Minibinder design against a DUF3237 domain-containing protein

The target is a DUF3237 domain-containing protein.

Target sequence: MNFEEILTVNVKIQSAIDLKNNNGDSVVMISFTGDVKSKYFEGQVLPGGIDTQIIGKSGDRHTLSARYMLEGKDYTGETCKMFIENNGDMNKNLQGVLFRTYPKIITDSKALDFMNHDILVGEGFPAEDGVKIVIYRAI

Starting binder sequence: GRIVRFEVIFAKKGGSTKTLDVDLDDGLEPDPEEEAAVTKELFNFFKKNGKMTDKVAQIFARQVYLILKSRLQ

Here is the predicted structure of the unmutated complex.
Amino acid sequence: MNFEEILTVNVKIQSAIDLKNNNGDSVVMISFTGDVKSKYFEGQVLPGGIDTQIIGKSGDRHTLSARYMLEGKDYTGETCKMFIENNGDMNKNLQGVLFRTYPKIITDSKALDFMNHDILVGEGFPAEDGVKIVIYRAI
Amino acid sequence: GRIVRFEVIFAKKGGSTKTLDVDLDDGLEPDPEEEAAVTKELFNFFKKNGKMTDKVAQIFARQVYLILKSRLQ
């Protein structure tokens, strides 16, 4: 199976709020800003996006789930919105990427309709003041 | 303790792989002194290599510490 890079999301972390729980799972909620640049779409992260991370008591699980809206232009020049729900896990191999995800995208762009239906995967990398998330489609 | 190697690719032009070796106890119980020391090493690692503000580097340091401990289990 081959993959094509379709989006790069440049995330800037704004704040983090946590629930540290000695009796069970802990939670971190992270707010952020950012932008997207790619051959298919360029735009900005709208306010209100949250990355919710759930961390098992013993460190056995560390999941992330981010929901956010983008607004920008597709490669045909048409204005559109793109919702991303990015679910995944922190990379326990401690080698290479920081996290891996299986994103879901919903967009009103006709030119980018493949993003509504294709199998997508994501990788996260630490970057200045945040993360860089690269999203790929299976081809 | 056990030496655990953390290796990550920073998103810079062309990518930049950096490594940090960390000495961790094998135990399952919380160890506040270990957590503080390892988090400080990770904080410095992210500050140096990621050009991060203190707040962001601290967030990453805490998250990676949890990953490092989970790998020993």
């Amino acid at each position: 199976m081959n993959f094509e890079e379709i989006l790069t999301v440049n995330v800037k972390i704004q704040s983090a709020i946590d629930l540290k729980n000695n009796n069970g799972d802990s939670v971190v909620m992270i707010s952020f800003t950012g932008d997207v640049k790619s051959k298919y779409f360029e735009g900005q992260v709208l306010p209100g996006g949250i990355d919710t991370q759930i961390i098992g008591k013993s460190g056995d699980r560390h999941t992330l789930s981010a929901r956010y809206m983008l607004e920008g232009k597709d490669y045909t020049g048409e204005t559109c919105k793109m919702f991303i729900e990015n679910n995944g896990d922190m990379n326990k191999n401690l080698q290479g990427v920081l996290f891996r995800t299986y994103p879901k995208i919903i967009t009103d762009s006709k030119a980018l309709d493949f993003m509504n239906h294709d199998i997508l995967v994501g990788e996260g990398f630490p970057a200045e003041d945040g993360v860089k998330i690269v999203i790929y489609r299976a081809i | 303790g056990r030496i655990v190697r953390f290796e990550v690719i920073f998103a810079k032009k062309g990518g930049s792989t950096k490594t940090l070796d960390v000495d961790l106890d094998d135990g399952l119980e919380p160890d506040p002194e270990e957590e503080a020391a390892v988090t400080k090493e990770l904080f410095n690692f992210f500050k140096k290599n990621g050009k991060m503000t203190d707040k962001v580097a601290q967030i990453f340091a805490r998250q990676v510490y949890l990953i490092l401990k989970s790998r020993l289990q």

All structures and binding effects described here are computed predictions, and none has been measured.

Step 1 makes K12L in the binder's first strand, which is predicted to destabilize the complex strongly. K12 has no persistent contact with the target, yet the leucine variant cannot be placed reliably, so the contacts do not explain the loss. The starting design remains the incumbent, the best design so far.

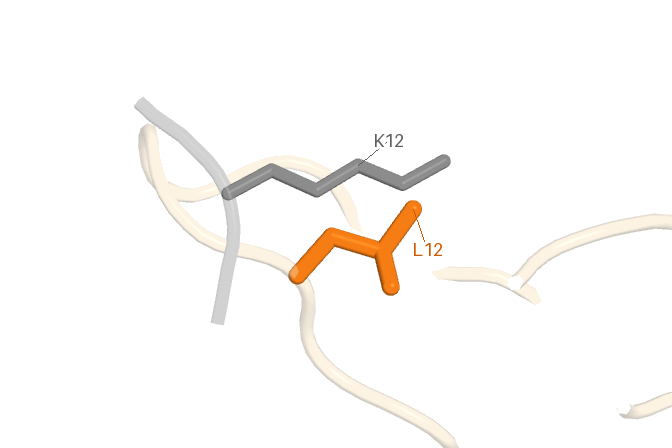
Binder mutation K12L, overlaid on the earlier pose, with the old side chain gray and the new one orange; target residues, blue in close-ups, are too distant to appear here. In every panel, a dashed line is a polar contact in that particular model; a bond that most other predictions lack is treated as absent in the text.

Step 2 combines F6L and V8Q in the same strand and is computed to be unfavorable. Binder F6 rests against target L94 and V8 against target P126, while the variant's position is uncertain. Shrinking one hydrophobic side chain and making the other polar may weaken this packing, though their effects cannot be separated. Neither is kept.

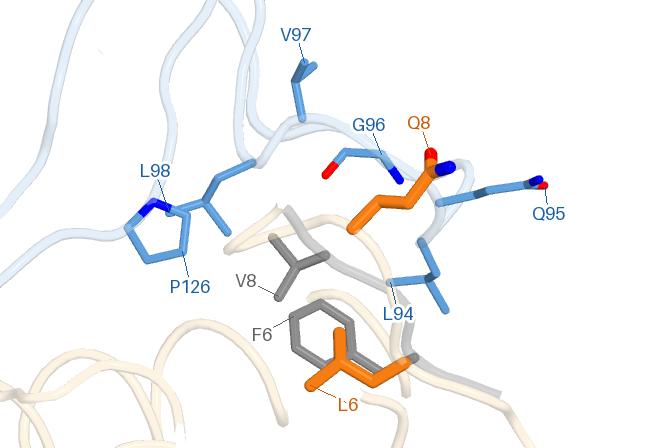
F6L and V8Q overlaid on the earlier pose, with target L94 through L98 and P126.

In step 3, R62M in the second helix leaves predicted stability about the same. Binder R62 forms a salt bridge with target D18 but also lies near the positive target K20. Methionine makes no lasting contact, so losing an attraction and a repulsion together may roughly balance out. Binder M52 also gains packing against target P126. The incumbent stays.

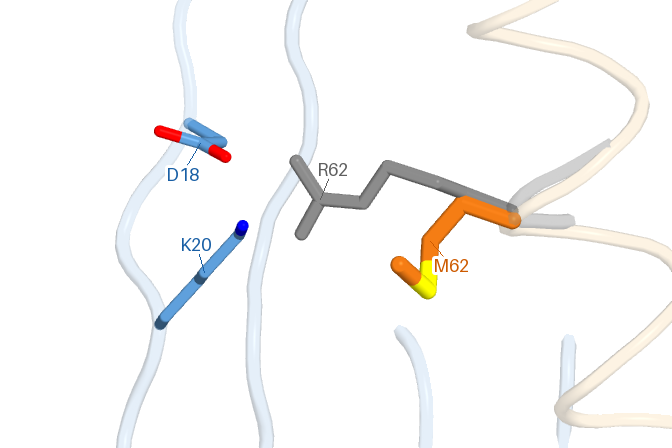
R62M beside target D18 and K20.

Step 4 pairs V4I in the first strand with I59Y in the second helix, and the calculation disfavors it. Binder position 4 goes from no steady contact to grazing target L94. Where I59 lay against target A16, tyrosine reaches target I13 and I30 and hydrogen-bonds to Q53. Despite further gains nearby, binder R62 loses its salt bridge to target D18 and binder L66 leaves target I55. The larger ring may shift the helix at a net cost. Both mutations are dropped.

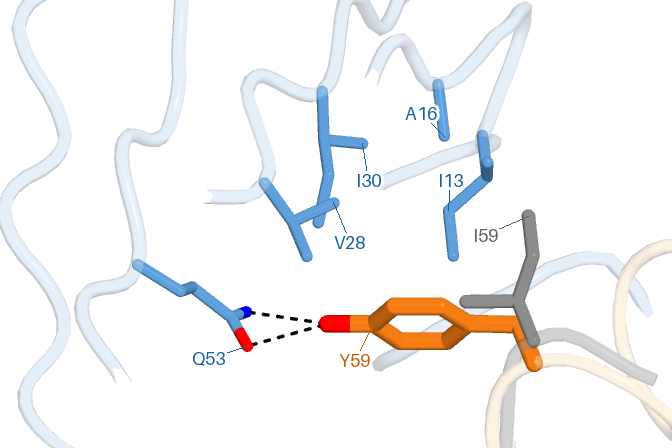
I59Y among target I13, A16, V28, I30 and Q53.

Step 5, R5Q in the first strand with V56S in the second helix, is predicted to destabilize the complex. Binder R5 has no regular partner, whereas V56 sits against target I13 and D129. The variant has no dependable binding mode. Serine may be too small to maintain that packing, but R5Q could also contribute, and the pair is discarded.

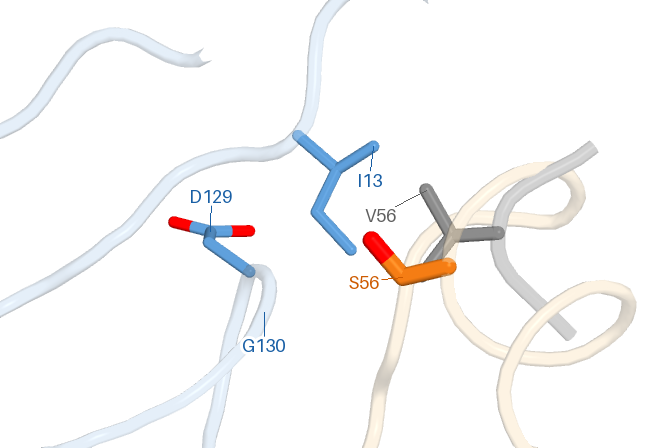
V56S with target I13, D129 and G130.

Step 6 introduces M52L, in the loop before the second helix, and V56D; together they are computed to be strongly unfavorable. Binder M52 only brushes the target's P126 to G130 segment. The new contacts are uncertain, but aspartate at binder position 56 would put a negative charge near target D129 and the hydrophobic I13, a plausible penalty. The incumbent is unchanged.

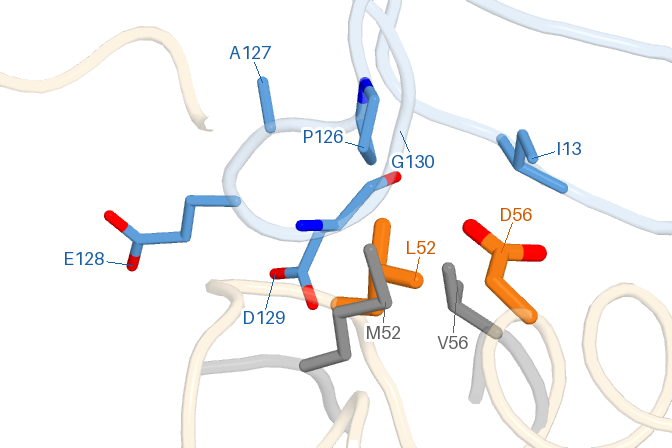
M52L and V56D overlaid on the earlier pose, with target I13 and P126 through G130.

Step 7 makes V56H and S70Y near opposite ends of the second helix and is heavily disfavored by the calculation. Binder S70 lies close against target G59 and hydrogen-bonds to its backbone, while V56 fits against target I13 and D129. Either new ring could crowd its site, though the variant is placed too uncertainly to tell. Neither carries forward.

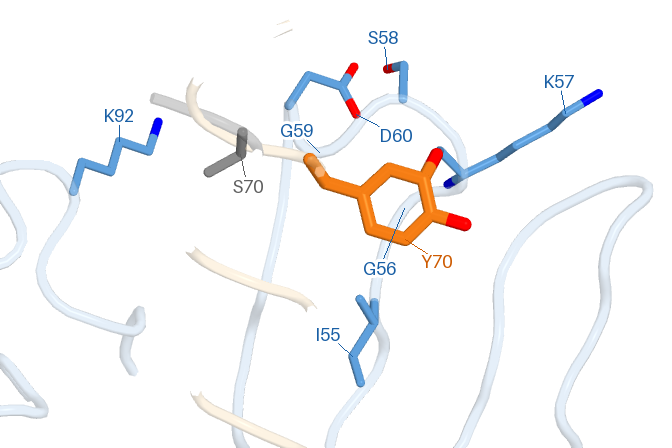
S70Y near target I55 through D60 and K92.

In step 8, K51R is computed to be essentially neutral. At this binder loop position, lysine and arginine both only skim target E128 and D129, and the positive charge is preserved, which may be why little changes. Binder A11 loses its packing against target A127. The incumbent keeps K51.

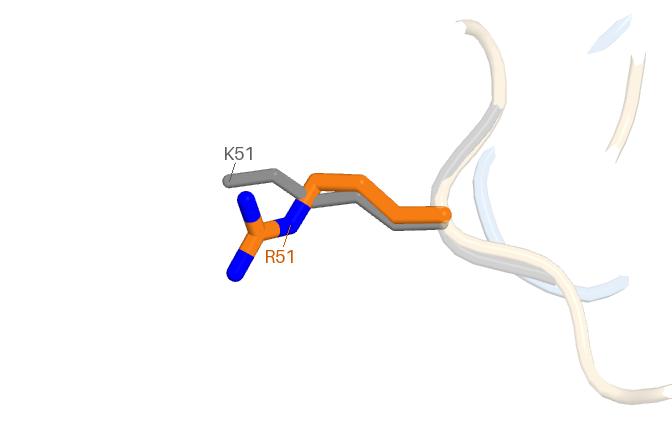
K51R, with no target residue close enough to be drawn.

Step 9 brings F6Y and F10Q into the first strand, and the result is predicted to destabilize the complex. Binder F6 contacts target L94 and F10 contacts target P126; no reliable arrangement emerges for the variant. Both mutations add polarity at nonpolar contacts, and F10Q also removes a ring that suits the face of a proline. Either could be responsible, and both are set aside.

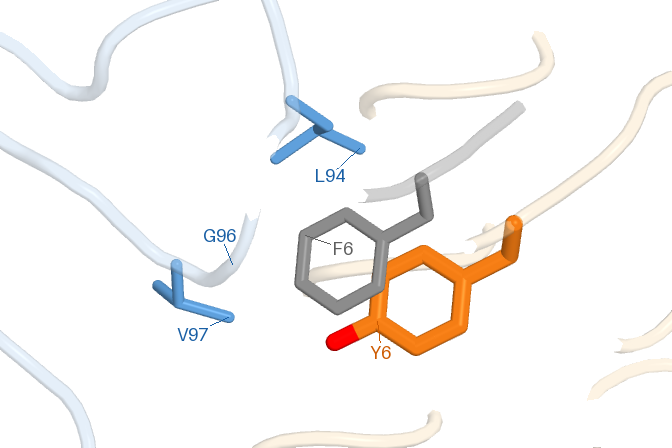
F6Y with target L94, G96 and V97.

Step 10 combines A11V in the first strand with V56Q in the second helix and is predicted to stabilize the complex. Binder position 11 retains its backbone hydrogen bond to target P126, while its packing moves from target A127 and K132 to F125. Binder Q56 stays against target I13, adds a hydrogen bond to its backbone and no longer leans on D129.

The strand's contacts shift as well. Binder E7 and I9 lose their backbone bonds to target G96, and V8 leaves target P126, but binder F10 gains target A127 and E128, and binder K13 makes a backbone hydrogen bond to E128. Valine suits a strand and glutamine offers a neutral amide with some reach, so either could help. The double mutant becomes the incumbent.

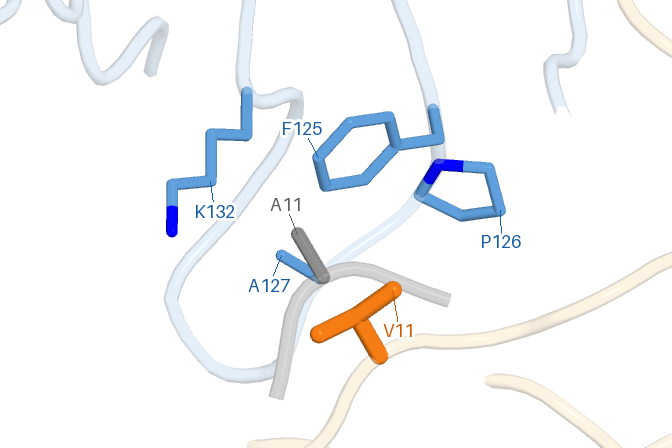
A11V with target F125, P126, A127 and K132.

Step 11 tries F10G, which the calculation disfavors. The binder's phenylalanine spans target P126, A127 and E128, and glycine keeps none of these contacts. Binder V11 also loses its packing against target F125 and its backbone bond to P126, and binder K13 loses its bond to target E128. New contacts elsewhere, including a salt bridge from binder K51 to target E128, do not make up for this. The ring probably helps seat the whole strand segment, and it is retained.

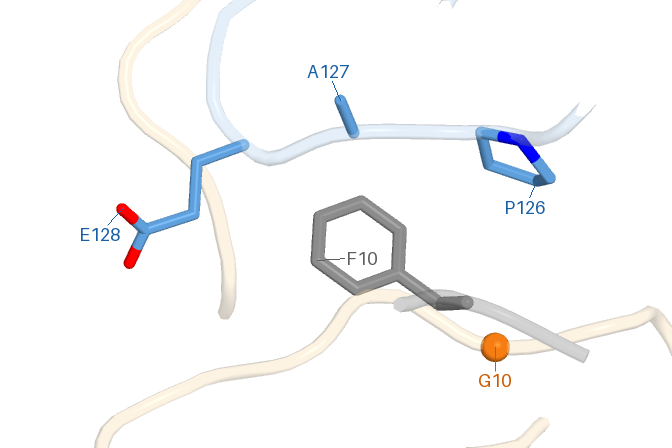
F10G beside target P126, A127 and E128.

Step 12, I9A in the first strand plus Q73E at the C terminus, is computed to be highly unfavorable. In the incumbent, binder I9 lightly touches target G96 and P126, and Q73 rests against target D60. The variant has no clear placement. Repulsion between the new glutamate and D60 is plausible, as is a cost from trimming position 9. Both mutations are dropped.

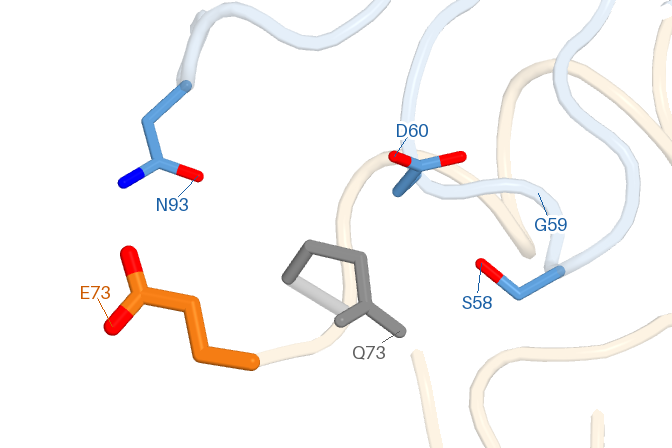
Q73E overlaid on the earlier pose, with target S58, G59, D60 and N93.

Step 13 makes L28N in a binder loop and S70D in the second helix, a pair predicted to destabilize the complex greatly. Binder L28 only grazes target S58, and S70 now lies against target N91. The variant's contacts cannot be trusted, but aspartate may be hard to accommodate where a small neutral residue sat. A role for L28N is not excluded. The incumbent stands.

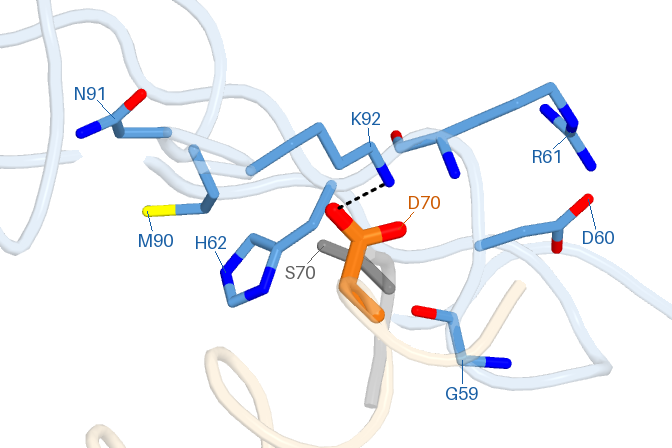
S70D with target G59 through H62 and M90 through K92.

Step 14 joins I59K with S70D, both in the second helix, and is strongly disfavored by the calculation. Binder I59 packs against target I13, S15 and A16, a largely nonpolar patch that offers lysine little compensation for its charge. Again no dependable complex emerges. Its presence in both this step and the previous one casts suspicion on S70D, although neither isolates it. Nothing is carried forward.

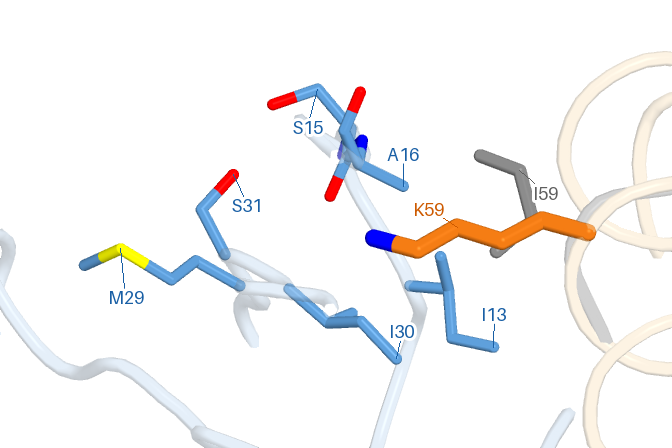
I59K overlaid on the earlier pose, near target I13, S15, A16 and I30.

Step 15 pairs K12L in the first strand with R71Q in the second helix and is computed to be favorable. Binder position 12 just touches target E128 both before and after. Binder R71 hydrogen-bonds to the backbones of target M90, K92 and L98, whereas glutamine keeps only the L98 bond, along with packing against K92. Elsewhere, binder L28 settles against target S58, K51 forms a salt bridge with target E128 and M52 meets target D129, while Q56 loses its packing against target I13.

The gain may come from this wider adjustment, since position 71 itself loses contacts. K12L was strongly disfavored alone in the starting design, so its effect appears to depend on the surrounding sequence. Both mutations enter the incumbent.

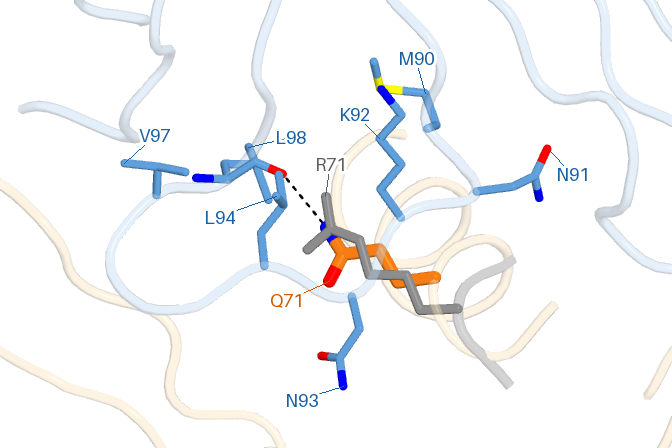
R71Q with target M90 through L94, V97 and L98.

In step 16, L28E makes no appreciable difference to predicted stability. The binder's leucine lies against target S58, and glutamate keeps only a glancing contact, suggesting that this loop interaction contributes little. L28 stays in the incumbent.

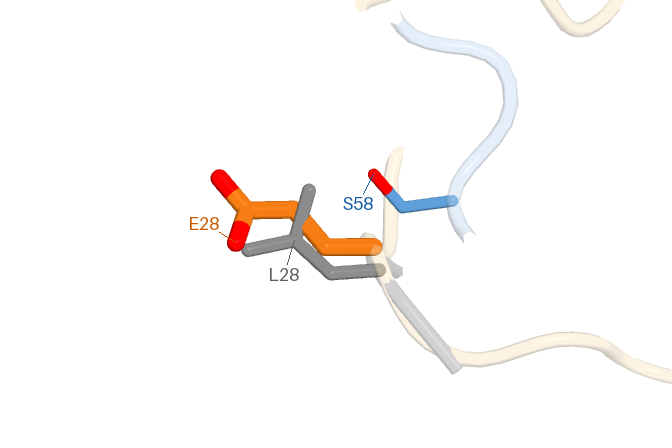
L28E beside target S58.

Step 17 puts I9P into the first strand and is favored by the calculation. Both residues pack against target G96, so the differences lie elsewhere. Binder V8 gains target L98 and P126, and V11 gains target A127, while binder L28, F46 and K51 lose packing against target S58, P126 and E128, respectively. Proline may hold the backbone in a shape that seats its neighbors better. It cannot donate a backbone hydrogen bond, but position 9 already lost its bond to G96 in step 10, which may limit the cost. This variant becomes the incumbent.

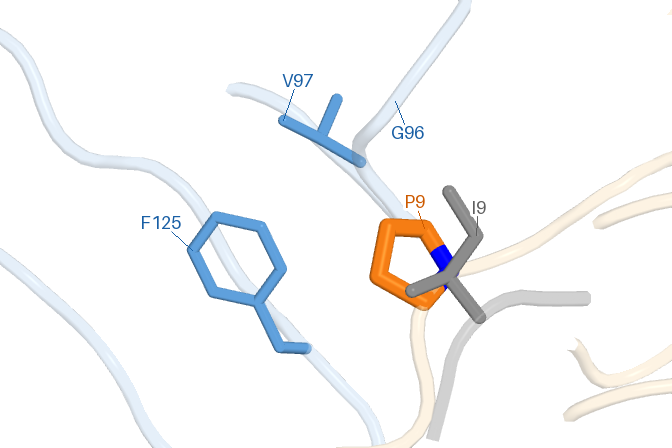
I9P with target G96, V97 and F125.

Step 18, N44D in the binder's first helix, is computed to be about neutral. Neither asparagine nor aspartate makes a sustained contact with the target, consistent with a position outside the interface. The mutation is not adopted.

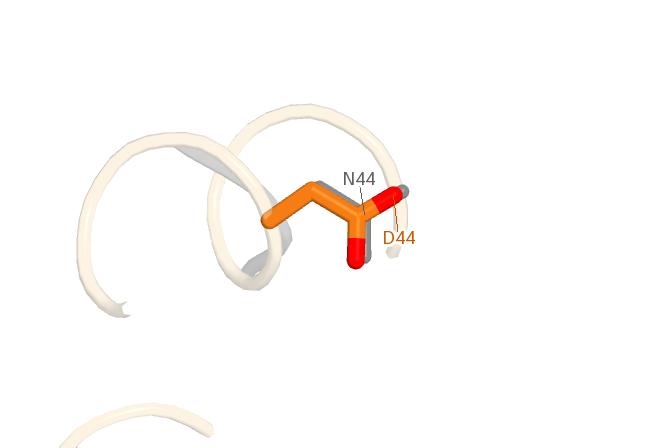
N44D, with no target residue near enough to be shown.

The best design overall is the incumbent from step 17, which carries I9P, A11V, K12L, V56Q and R71Q. The calculation strongly favors it over the start and models its interface with confidence.

Final binder sequence: GRIVRFEVPFVLKGGSTKTLDVDLDDGLEPDPEEEAAVTKELFNFFKKNGKMTDKQAQIFARQVYLILKSQLQ

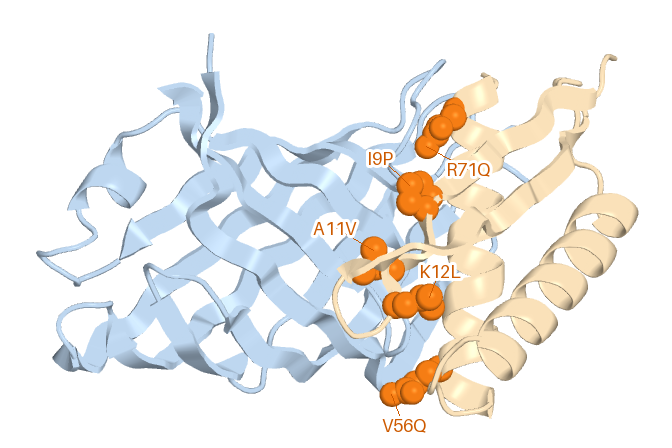
The whole final complex, with the target pale blue, the binder pale orange and the side chains that differ from the start as orange spheres.

Against this target, the predictions favor a binder that engages through both a strand and a helix. The strand lays nonpolar side chains along target G96, L98 and F125 through E128: valine at binder position 8, proline at 9, an aromatic ring at 10 and valine at 11, with backbone hydrogen bonds from binder positions 11 and 13. Single mutations support F10 over glycine and P9 over isoleucine, the latter only after the strand's contacts had shifted. Binder V11, L12, Q56 and Q71 arrived in pairs, so their individual value is unresolved.

On the helix, the favored design has a hydrophobic face, with binder I59 and F60 against target I13, and F60, V64, I67 and L68 around target L98. Neutral polar side chains supply hydrogen bonds: binder Q56 to the backbone of target I13, Q63 to target Q53, the small S70 to target G59 and H62, and Q71 to the backbone of target L98. The substitutions tried alone at binder positions 28, 44, 51 and 62 matter little, even when a salt bridge is lost.

The predictions argue against stripping the side chain from binder position 10. With less certainty, because the mutations came in pairs, they also disfavor added polarity at the strand's hydrophobic contacts, serine or histidine at 56, tyrosine or lysine at 59, a bulky ring at 70, and negative charge at 56, 70 or 73, where target D129 or D60 lies nearby.